Q: How does a binder grip a site where greasy side chains lie among charges and exposed backbone? That is the problem posed by a patch of helices and loops on UPF0246 protein GQR93_07610, from Bacillota.

The target is: MKLIISPAKKMVTNLNDFEVKDLPIYLRASQKLLKAMQELTYADAQALWHTSDKLTKTNYDQLQKMELTSRLTPAVLSFTGIQYQYMAPDILTAPALNYIQENLRILSGLYGILKPFDGVVPYRLEMQAHIPLVGMKNLYSFWGDRLYQSLNINKEPIINLASREYSKAIIPFLKPNDIFIDVVFGHLVNGQLKTRATLAKMARGEMVRFIAENQLTMVEDIKRFDSPNYVFDLKRSTAKKLVFIEKTNRSNK

The starting nanobody is: DVQLVESGGGSVQAGGSLRLSCAASGKTDLIGSMGWFRQAPGKEREGVAAGAFFSGRTYYADSVKGRFTVSLDNAENTVYLQMNSLKPEDTALYYCAASDRDGPFKLSPSEFDYWGQGTQVTVSS

Computed backbone of the complex, before any changes:
């Protein structure tokens, strides 16, 4: 059983606490993207990032100095968004760390796909960015079916905990017999399922930890996920979609 | 849309040397690594060596370590195999292979996406 998750925009370098175990599998492709980004004008780079002049200046200077092979941090410890805070990879047990290394994949605009302990450097490149790099209109065209192929979906279920921006790199290549299961955290507004983005990111992180700490191998067991904010909703779920609904009368957990 | 063309095969006496080369053409933008496999008559295809263009990592079968050296030309999308101290057991059809991945490799055929037609290496005693 494989899990896919999104990256985060914010990243840190940490050289001290955890070993890098491998390199990203598409590093030559990542190097071509990096070189193309380094050749952007300041104006084009600012348009790419949609950032203020102050932040663009900092990002542009850092971009010119980036090297993919030095000062590496394990990917799962480099991303710092709320999803990663609630996954809390730095406090997982040794069995859970081994579980995520084997079963968790992080989707990335720059690297394509990452194992948790692949060595990365901080970068700013969203999958939905429109960059005419190496003759391609966007990153979805650049990556093609490579991310789908690397997941080996035909041999095991894929649990989608990624945002739509990132899962769109996989979904167009799914075959009819593939087992690809969406996990949705939402609430009802006038009978319509809606998402609270921050709570959903927290729950995705907690779900990764729950699956890893319990060494889950069966999709059915994911339904037992227990969260202060969410409960499994059988009525709205299907074989390909697991729905968790916000609790209406919250209790302390 | 990747084509691999091997060259440098031939006949040589035991203890001799040969250098194989393989150039990739077509959609080479995302080829991460290239390598060599071989198949002797009556045997299964086996991995010999591979190298990654960006990381520079190399991988060798135990039977060829110390005798064979794989090297890469990033600008030309080309892999070389320098074969020294050749033995009659090295006689085989040598295939070039390429992968979109940078590694790591166990040198299994299933790890490689593109294949050449092969070049014959014959080592006489």
């Amino acid at each position: 059983m494989k899990l896919i998750i999104s990256p985060a925009k914010k990243m840190v370098t940490n050289l001290n606490d955890f070993e890098v175990k491998d390199l990203p599998i598409y590093l030559r492709a990542s190097q071509k993207l990096l070189k193309a980004m380094q050749e952007l004008t300041y104006a084009d780079a600012q348009a790419l990032w949609h950032t203020s002049d102050k932040l663009t200046k900092t990002n542009y200077d850092q971009l010119q100095k980036m090297e993919l092979t030095s000062r590496l941090t394990p990917a799962v410890l480099s991303f710092t968004g709320i999803q990663y805070q609630y996954m809390a990879p730095d406090i997982l047990t040794a069995p859970a760390l081994n579980y995520i290394q084997e079963n968790l994949r992080i989707l990335s605009g720059l690297y394509g796909i990452l194992k948790p302990f692949d060595g990365v450097v901080p970068y700013r490149l969203e999958m939905q960015a429109h960059i005419p790099l190496v003759g391609m209109k966007n990153l979805y065209s650049f990556w093609g079916d490579r991310l789908y192929q690397s997941l080996n979906i035909n041999k095991e279920p894929i649990i989608n905990l990624a945002s739509r921006e990132y899962s769109k790199a996989i979904i167009p290549f799914l075959k009819p017999n593939d087992i690809f299961i969406d996990v949705v955290f939402g609430h009802l507004v006038n009978g319509q399922l809606k998402t609270r983005a921050t709570l959903a990111k927290m729950a995705r992180g907690e779900m990764v930890r729950f699956i890893a700490e319990n060494q889950l191998t069966m999709v059915e067991d994911i339904k037992r996920f227990d969260s202060p904010n969410y409960v499994f909703d059988l009525k709205r779920s299907t074989a390909k979609k697991l729905v968790f609904i916000e609790k209406t009368n919250r209790s302390n957990k | 849309d990747v084509q691999l063309v091997e060259s440098g095969g031939g006949s040589v006496q035991a203890g001799g040397s040969l250098r194989l080369s393989c150039a990739a053409s077509g959609k080479t933008d995302l080829i991460g690594s290239m390598g060599w496999f071989r198949q002797a008559p009556g045997k299964e295809r086996e991995g010999v060596a591979a190298g990654a263009f960006f990381s520079g990592r190399t991988y060798y079968a135990d039977s060829v370590k110390g005798r064979f050296t794989v090297s890469l030309d990033n600008a030309e999308n080309t892999v070389y195999l320098q074969m020294n101290s050749l033995k009659p057991e090295d006689t085989a059809l040598y295939y070039c292979a390429a992968s979109d991945r940078d590694g790591p490799f166990k040198l299994s055929p299933s790890e490689f996406d593109y294949w050449g037609q092969g070049t014959q290496v014959t080592v006489s005693s």

A: It must cover the nonpolar surface while giving the polar groups partners. Here the CDRs meet the target's loop around D22 to Y26, the helix from L27 to K32, and nearby F142 and R146. All structures and binding effects are computed rather than measured, so they may be mistaken. Numbering runs sequentially along each chain, not by an antibody scheme.

Q: Every substitution is in the nanobody, and each design is compared with the baseline, the best so far. What does P104→N do in CDR3?

A: The proline rests against target D22. Replacing it is predicted to be helpful, and N104 enters the baseline. Asparagine still meets D22, reaches target I25 and hydrogen bonds to the backbone of target L23, while binder G103 gains a backbone bond with target P24. A flexible, polar residue probably suits this exposed backbone better than proline.

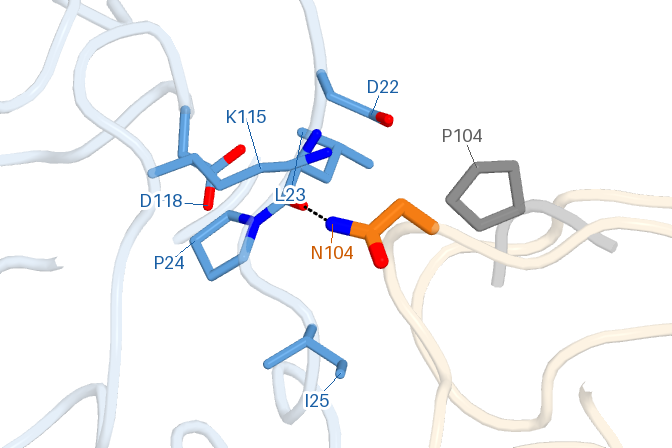
P104→N is shown near target D22, L23, P24 and I25, with the old side chain gray, the new one orange and target residues blue. Only one of the repeated predictions is pictured each time, with dashes for its possible hydrogen bonds; some don't hold up in repeat predictions, and the text doesn't count them.

Q: What about D29→E with I31→L in CDR1?

A: D29 forms a salt bridge and a backbone hydrogen bond with target K32, and the backbone of I31 bonds to target R28. The pair is predicted to be helpful, and both are kept. E29 only grazes K32 and L31 retains the backbone bond, so the contacts do not explain the gain.

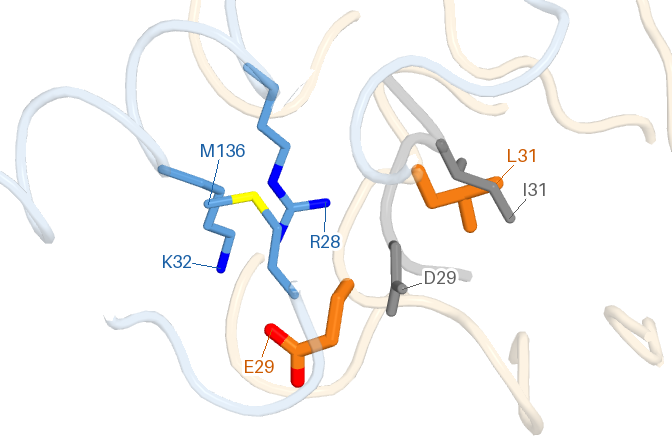
D29→E and I31→L are shown near target R28 and K32.

Q: Suppose E29→D comes with D102→E in CDR3?

A: E29 hardly meets target K32, while D102 shares a backbone bond with target I25 and touches L27 and R28. This design is predicted to be harmful, so the baseline stands. D29 regains its salt bridge, and E102 holds I25 and bonds to R28's backbone. However, binder G103 loses target P24 and N104 loses I25, so a disturbed CDR3 may be the cost.

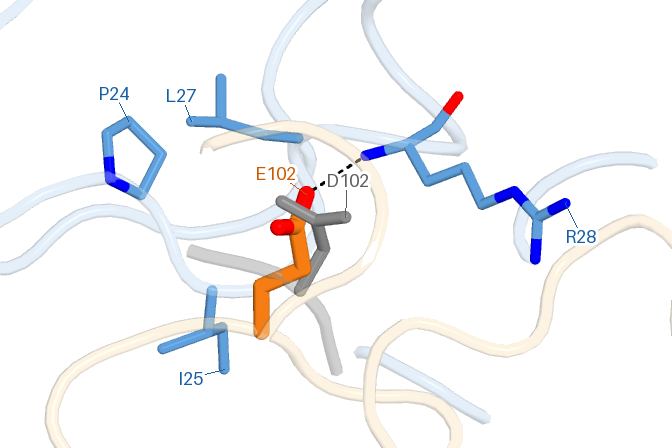
D102→E is shown with target P24, I25, L27 and R28.

Q: And E29→D alongside F54→V and D100→E?

A: E29 skims target K32, F54 in CDR2 covers target L27, R28, Q31, L68 and T69, and D100 in CDR3 touches target Y26 and pairs with R146. Together the substitutions are predicted to be helpful, and all carry forward. D29 bridges to K32, E100 keeps the R146 bridge, and V54 covers just L27, R28 and Q31. Charge pairing or a more compact fit could be responsible, but no substitution is isolated.

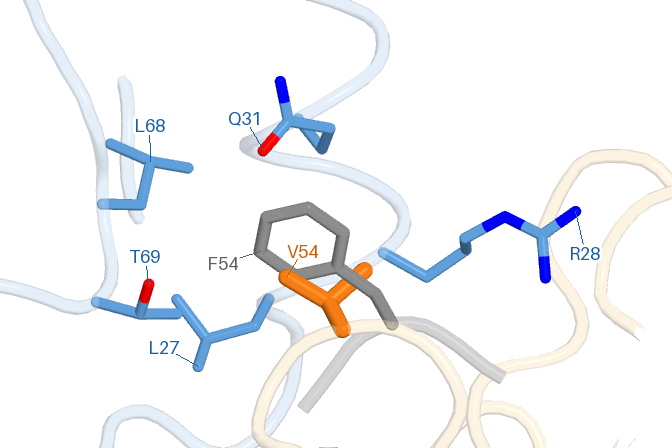
F54→V is shown with target L27, R28, Q31, L68 and T69.

Q: What does D102→E do alone?

A: D102 now touches target L27 and bonds to I25 through the backbone. The longer acid is predicted to be harmless, with no real change, and D102 stays. E102 keeps both contacts, although G103 and N104 again lose target P24 and I25. Those losses alone therefore need not hurt.

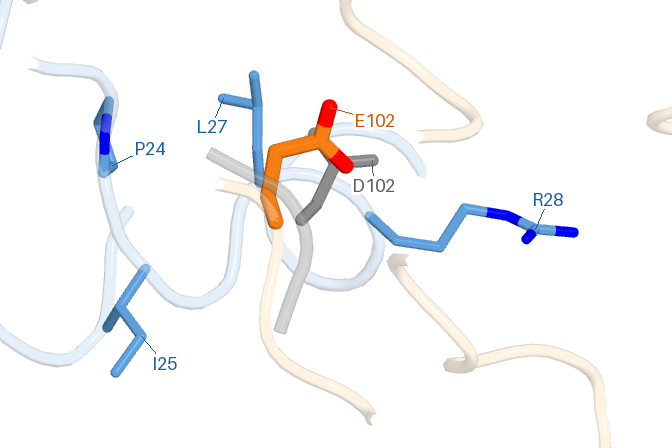
D102→E is shown beside target P24, I25, L27 and R28.

Q: How do S55→V and G103→Y fare?

A: S55 in CDR2 brushes target L23, L27 and T69, and G103 has its backbone bond to target P24. The combination is predicted to be very harmful and is dropped. Both new side chains lean on L23, while binder R57 loses that contact and its salt bridge to target D22. The added bulk may crowd the arginine out.

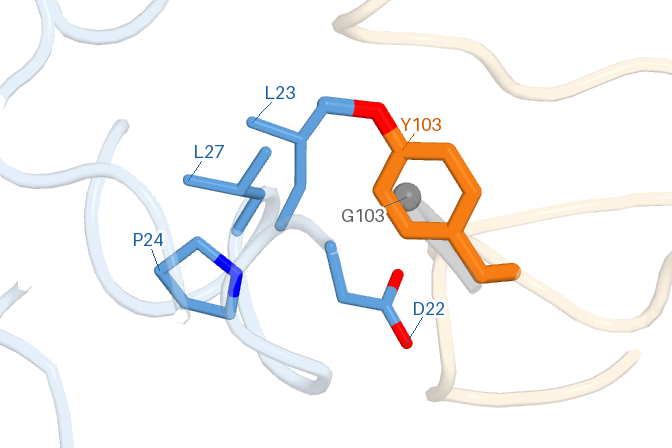
G103→Y is shown near target D22, L23 and P24, with the old binder laid onto the new pose.

Q: What if D102→E is paired with G103→L?

A: D102 meets target I25 and L27, and G103 bonds to target P24. This pairing is predicted to be helpful and becomes the baseline. E102 lies against target L23 and I25, keeping the backbone bond, and binder F53 regains target R28. L103 has no stable target contact. Since D102→E alone changes little, the leucine seems to matter, perhaps by shaping the loop together with E102.

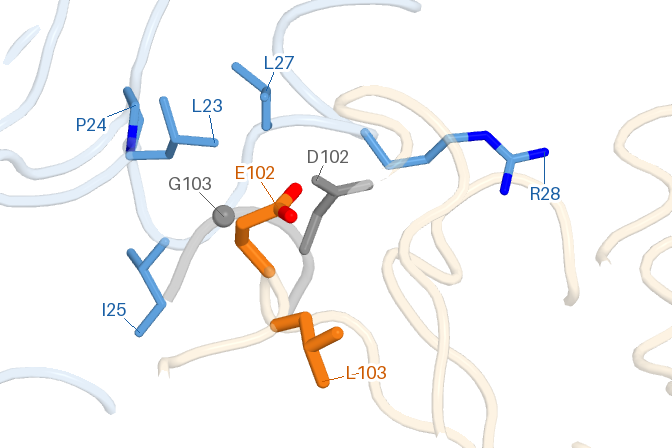
D102→E and G103→L are shown near target L23, P24, I25 and L27.

Q: What comes of G32→R in CDR1 with S55→G?

A: G32 lies at the edge of target R28, and S55 lightly meets target L23, L27 and T69. These are predicted to be harmful, and neither is kept. R32 pairs with target D22 and bonds to L23's backbone, while G55 only skims T69. But the pose shifts, and binder D29 and L30 leave target K32. The new bonds apparently fail to repay that displacement.

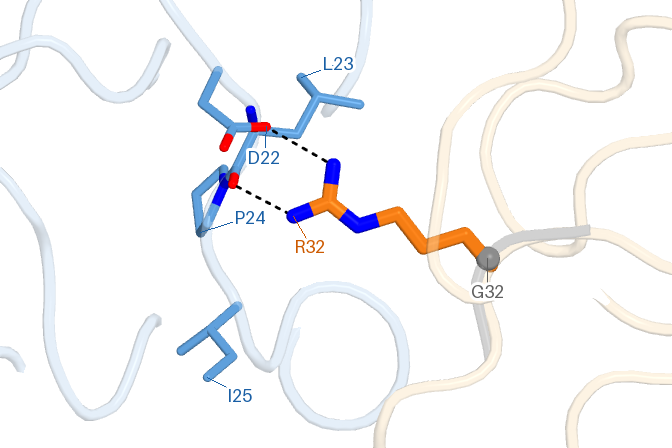
G32→R is shown with target D22, L23, P24 and I25, with the old binder laid onto the new pose.

Q: And R57→Y, R101→Y and E102→R together?

A: R57 in CDR2 pairs with target D22 and touches L23, R101 in CDR3 rests on target I25, and E102 meets both L23 and I25. The set is predicted to be very harmful and is discarded. Neither tyrosine finds a steady partner, though R102 stays on L23 and I25. The pose moves, pulling CDR1 off target K32. Losing the D22 bridge is one plausible cause.

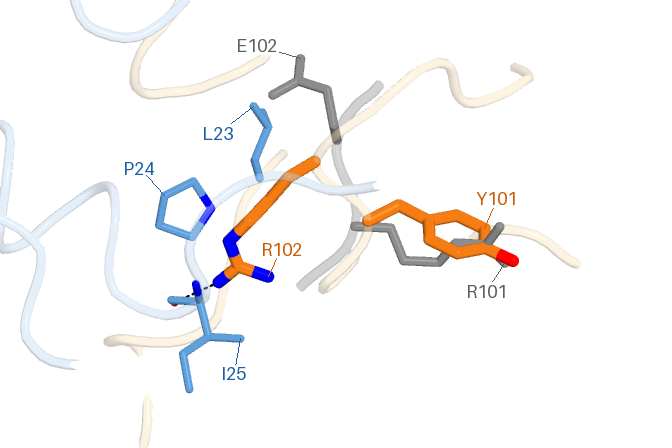
E102→R and R101→Y are shown near target L23, P24 and I25, with the old binder laid onto the new pose.

Q: What about R57→Y with G32→D and R101→V?

A: R57 holds target D22 and L23, G32 grazes target R28, and R101 touches target I25. The prediction is very harmful, leaving the baseline unchanged. D32 bonds to R28's backbone, V101 meets I25 and Y26, and Y57 touches L23. Tyrosine cannot supply the positive charge that suits D22, which may outweigh the added contacts.

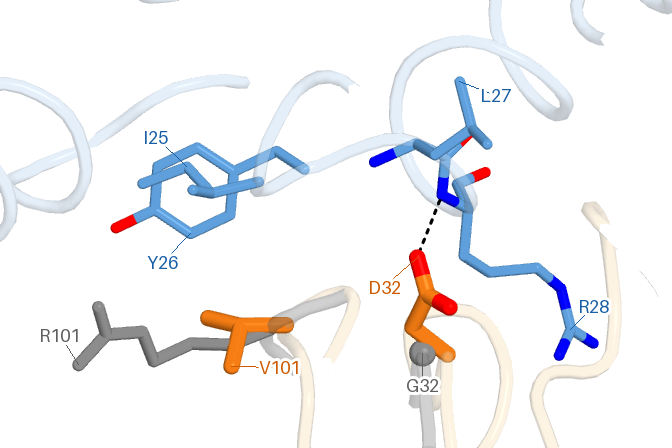
R101→V and G32→D are shown with target I25, Y26, L27 and R28.

Q: How about L31→E, S55→Q and R57→K?

A: L31's backbone bonds to target R28, S55 sits loosely by target L23, L27 and T69, and R57 pairs with target D22. This design is predicted to be very harmful and is set aside. Its placement on the target is too uncertain to read contacts from, so the cause is unresolved, even though lysine preserves the charge at 57.

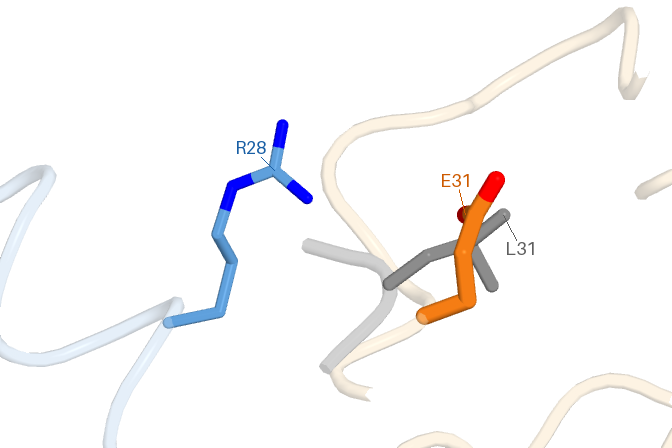
L31→E is shown near target R28, with the variant laid onto the earlier design's pose.

Q: What happens with V54→F and E102→V?

A: V54 covers target L27, R28 and Q31, while E102 lies along target L23 and I25. The two are predicted to be very harmful, so both are left behind. F54 misses L27, whereas V102 adds it and keeps the I25 backbone bond. Phenylalanine may fit this baseline poorly, or the acid at 102 may matter; the contacts cannot decide.

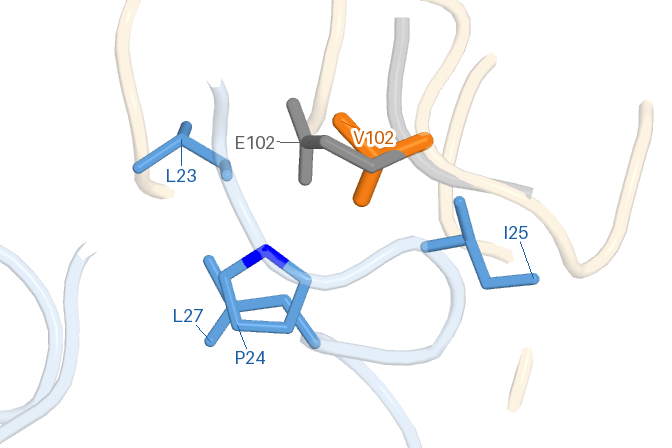
E102→V is shown with target L23, P24, I25 and L27.

Q: And the aromatic substitutions L31→Y and R101→W?

A: L31 offers its backbone to target R28, and R101 leans on target I25. The rings are predicted to be very harmful and are not retained. Y31 preserves the backbone bond and W101 adds target Y26, while binder L30 loses target K32. Such small contact changes do not account for so large a drop.

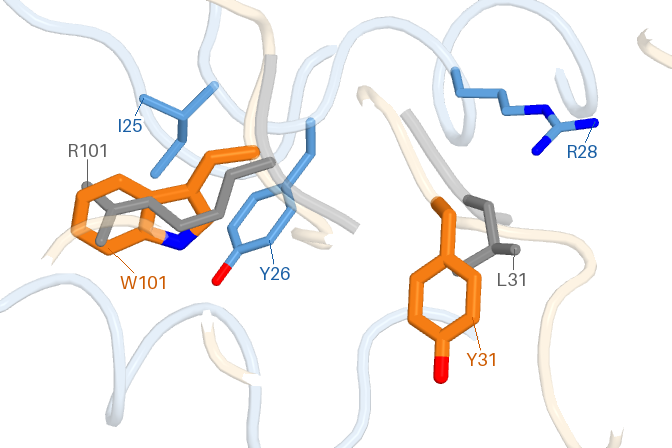
R101→W and L31→Y are shown with target I25, Y26 and R28.

Q: What do the shorter side chains of E100→T and R101→S do?

A: E100 pairs with target R146, and R101 touches target I25. Shortening both is predicted to be very harmful, and the baseline holds. Neither replacement keeps a stable contact. The pose shifts and binder D29 trades target K32 for R146, suggesting that the original pair helps keep the nanobody in register.

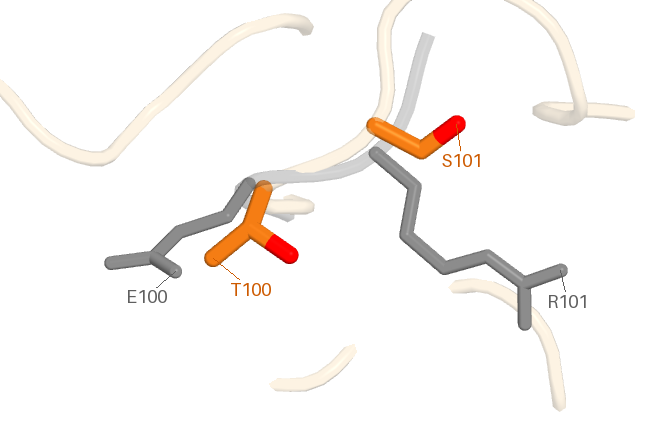
E100→T and R101→S are shown with the old binder laid onto the new pose and no target residue close enough to draw.

Q: What is the effect of L30→K with S55→V?

A: L30 in CDR1 nestles against target A29, K32 and F142, and S55 lightly touches target L23, L27 and T69. This change is predicted to be very harmful and is not adopted. In a shifted pose, K30 moves to target I25 and Y26, V55 meets T69, and the bridges to target K32 and D22 break. Lysine probably suits leucine's greasy, positively flanked seat poorly, though valine may contribute.

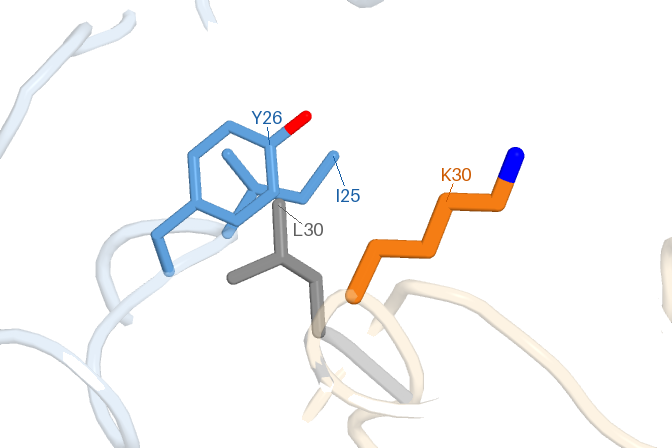
L30→K is shown with target I25 and Y26, with the old binder laid onto the new pose.

Q: And L30→D with G32→A?

A: L30 sits on target A29, K32 and F142, and G32 just reaches target R28. These too are predicted to be very harmful. A32 adds little, while D30 takes over binder D29's bridge to K32, and E100 loses target R146. Leaving the nonpolar patch uncovered is a likely cost.

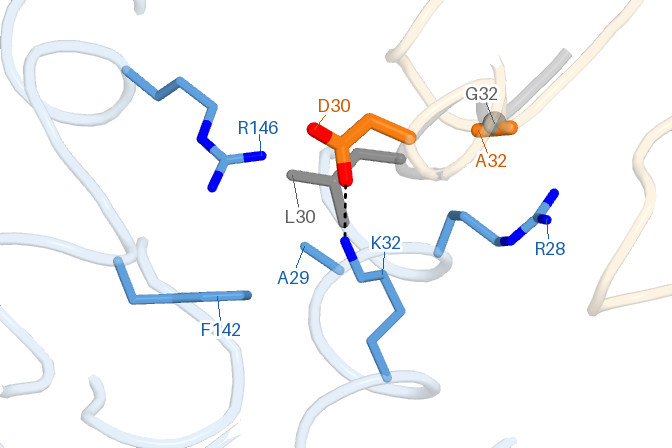
L30→D and G32→A are shown with target R28, A29, K32, F142 and R146.

Q: Which design is best overall?

A: The baseline reached with D102→E and G103→L, which also carries I31→L, F54→V, D100→E and P104→N. It is predicted to be far better than the start, with a confidently modelled interface.

Its sequence is: DVQLVESGGGSVQAGGSLRLSCAASGKTDLLGSMGWFRQAPGKEREGVAAGAFVSGRTYYADSVKGRFTVSLDNAENTVYLQMNSLKPEDTALYYCAASERELNFKLSPSEFDYWGQGTQVTVSS

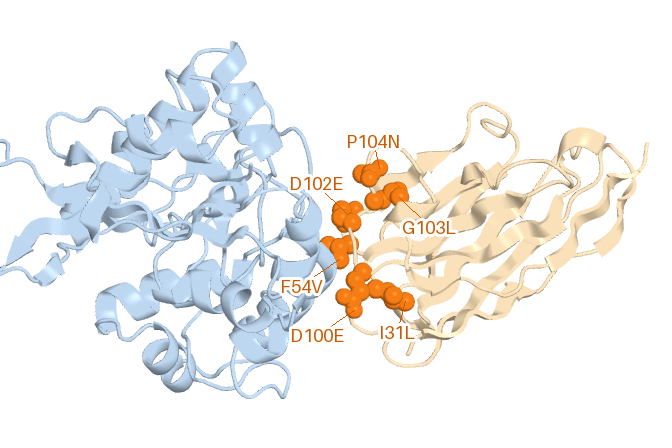
The whole final complex is shown with the target pale blue, the binder pale orange and side chains that differ from the start as orange spheres.

Q: What does this target want from a binder?

A: The predictions favor a hydrophobic core framed by matched charges. Binder L30 covers target A29 and F142, and V54 covers L27, R28 and Q31. Acids at binder 29 and 100 face target K32 and R146, while binder R57 faces D22. Target R28 is held by binder L31's backbone, F53 and framework N77. In CDR3, R101 and E102 lie along target I25, with N104 and L103 possibly shaping the loop.

They disfavor charge at binder 30, replacing R57 or R101, and enlarging G32 or S55, although all those warnings come from combined substitutions. Extra contacts appear to be a poor trade when they shift the pose or displace existing salt bridges.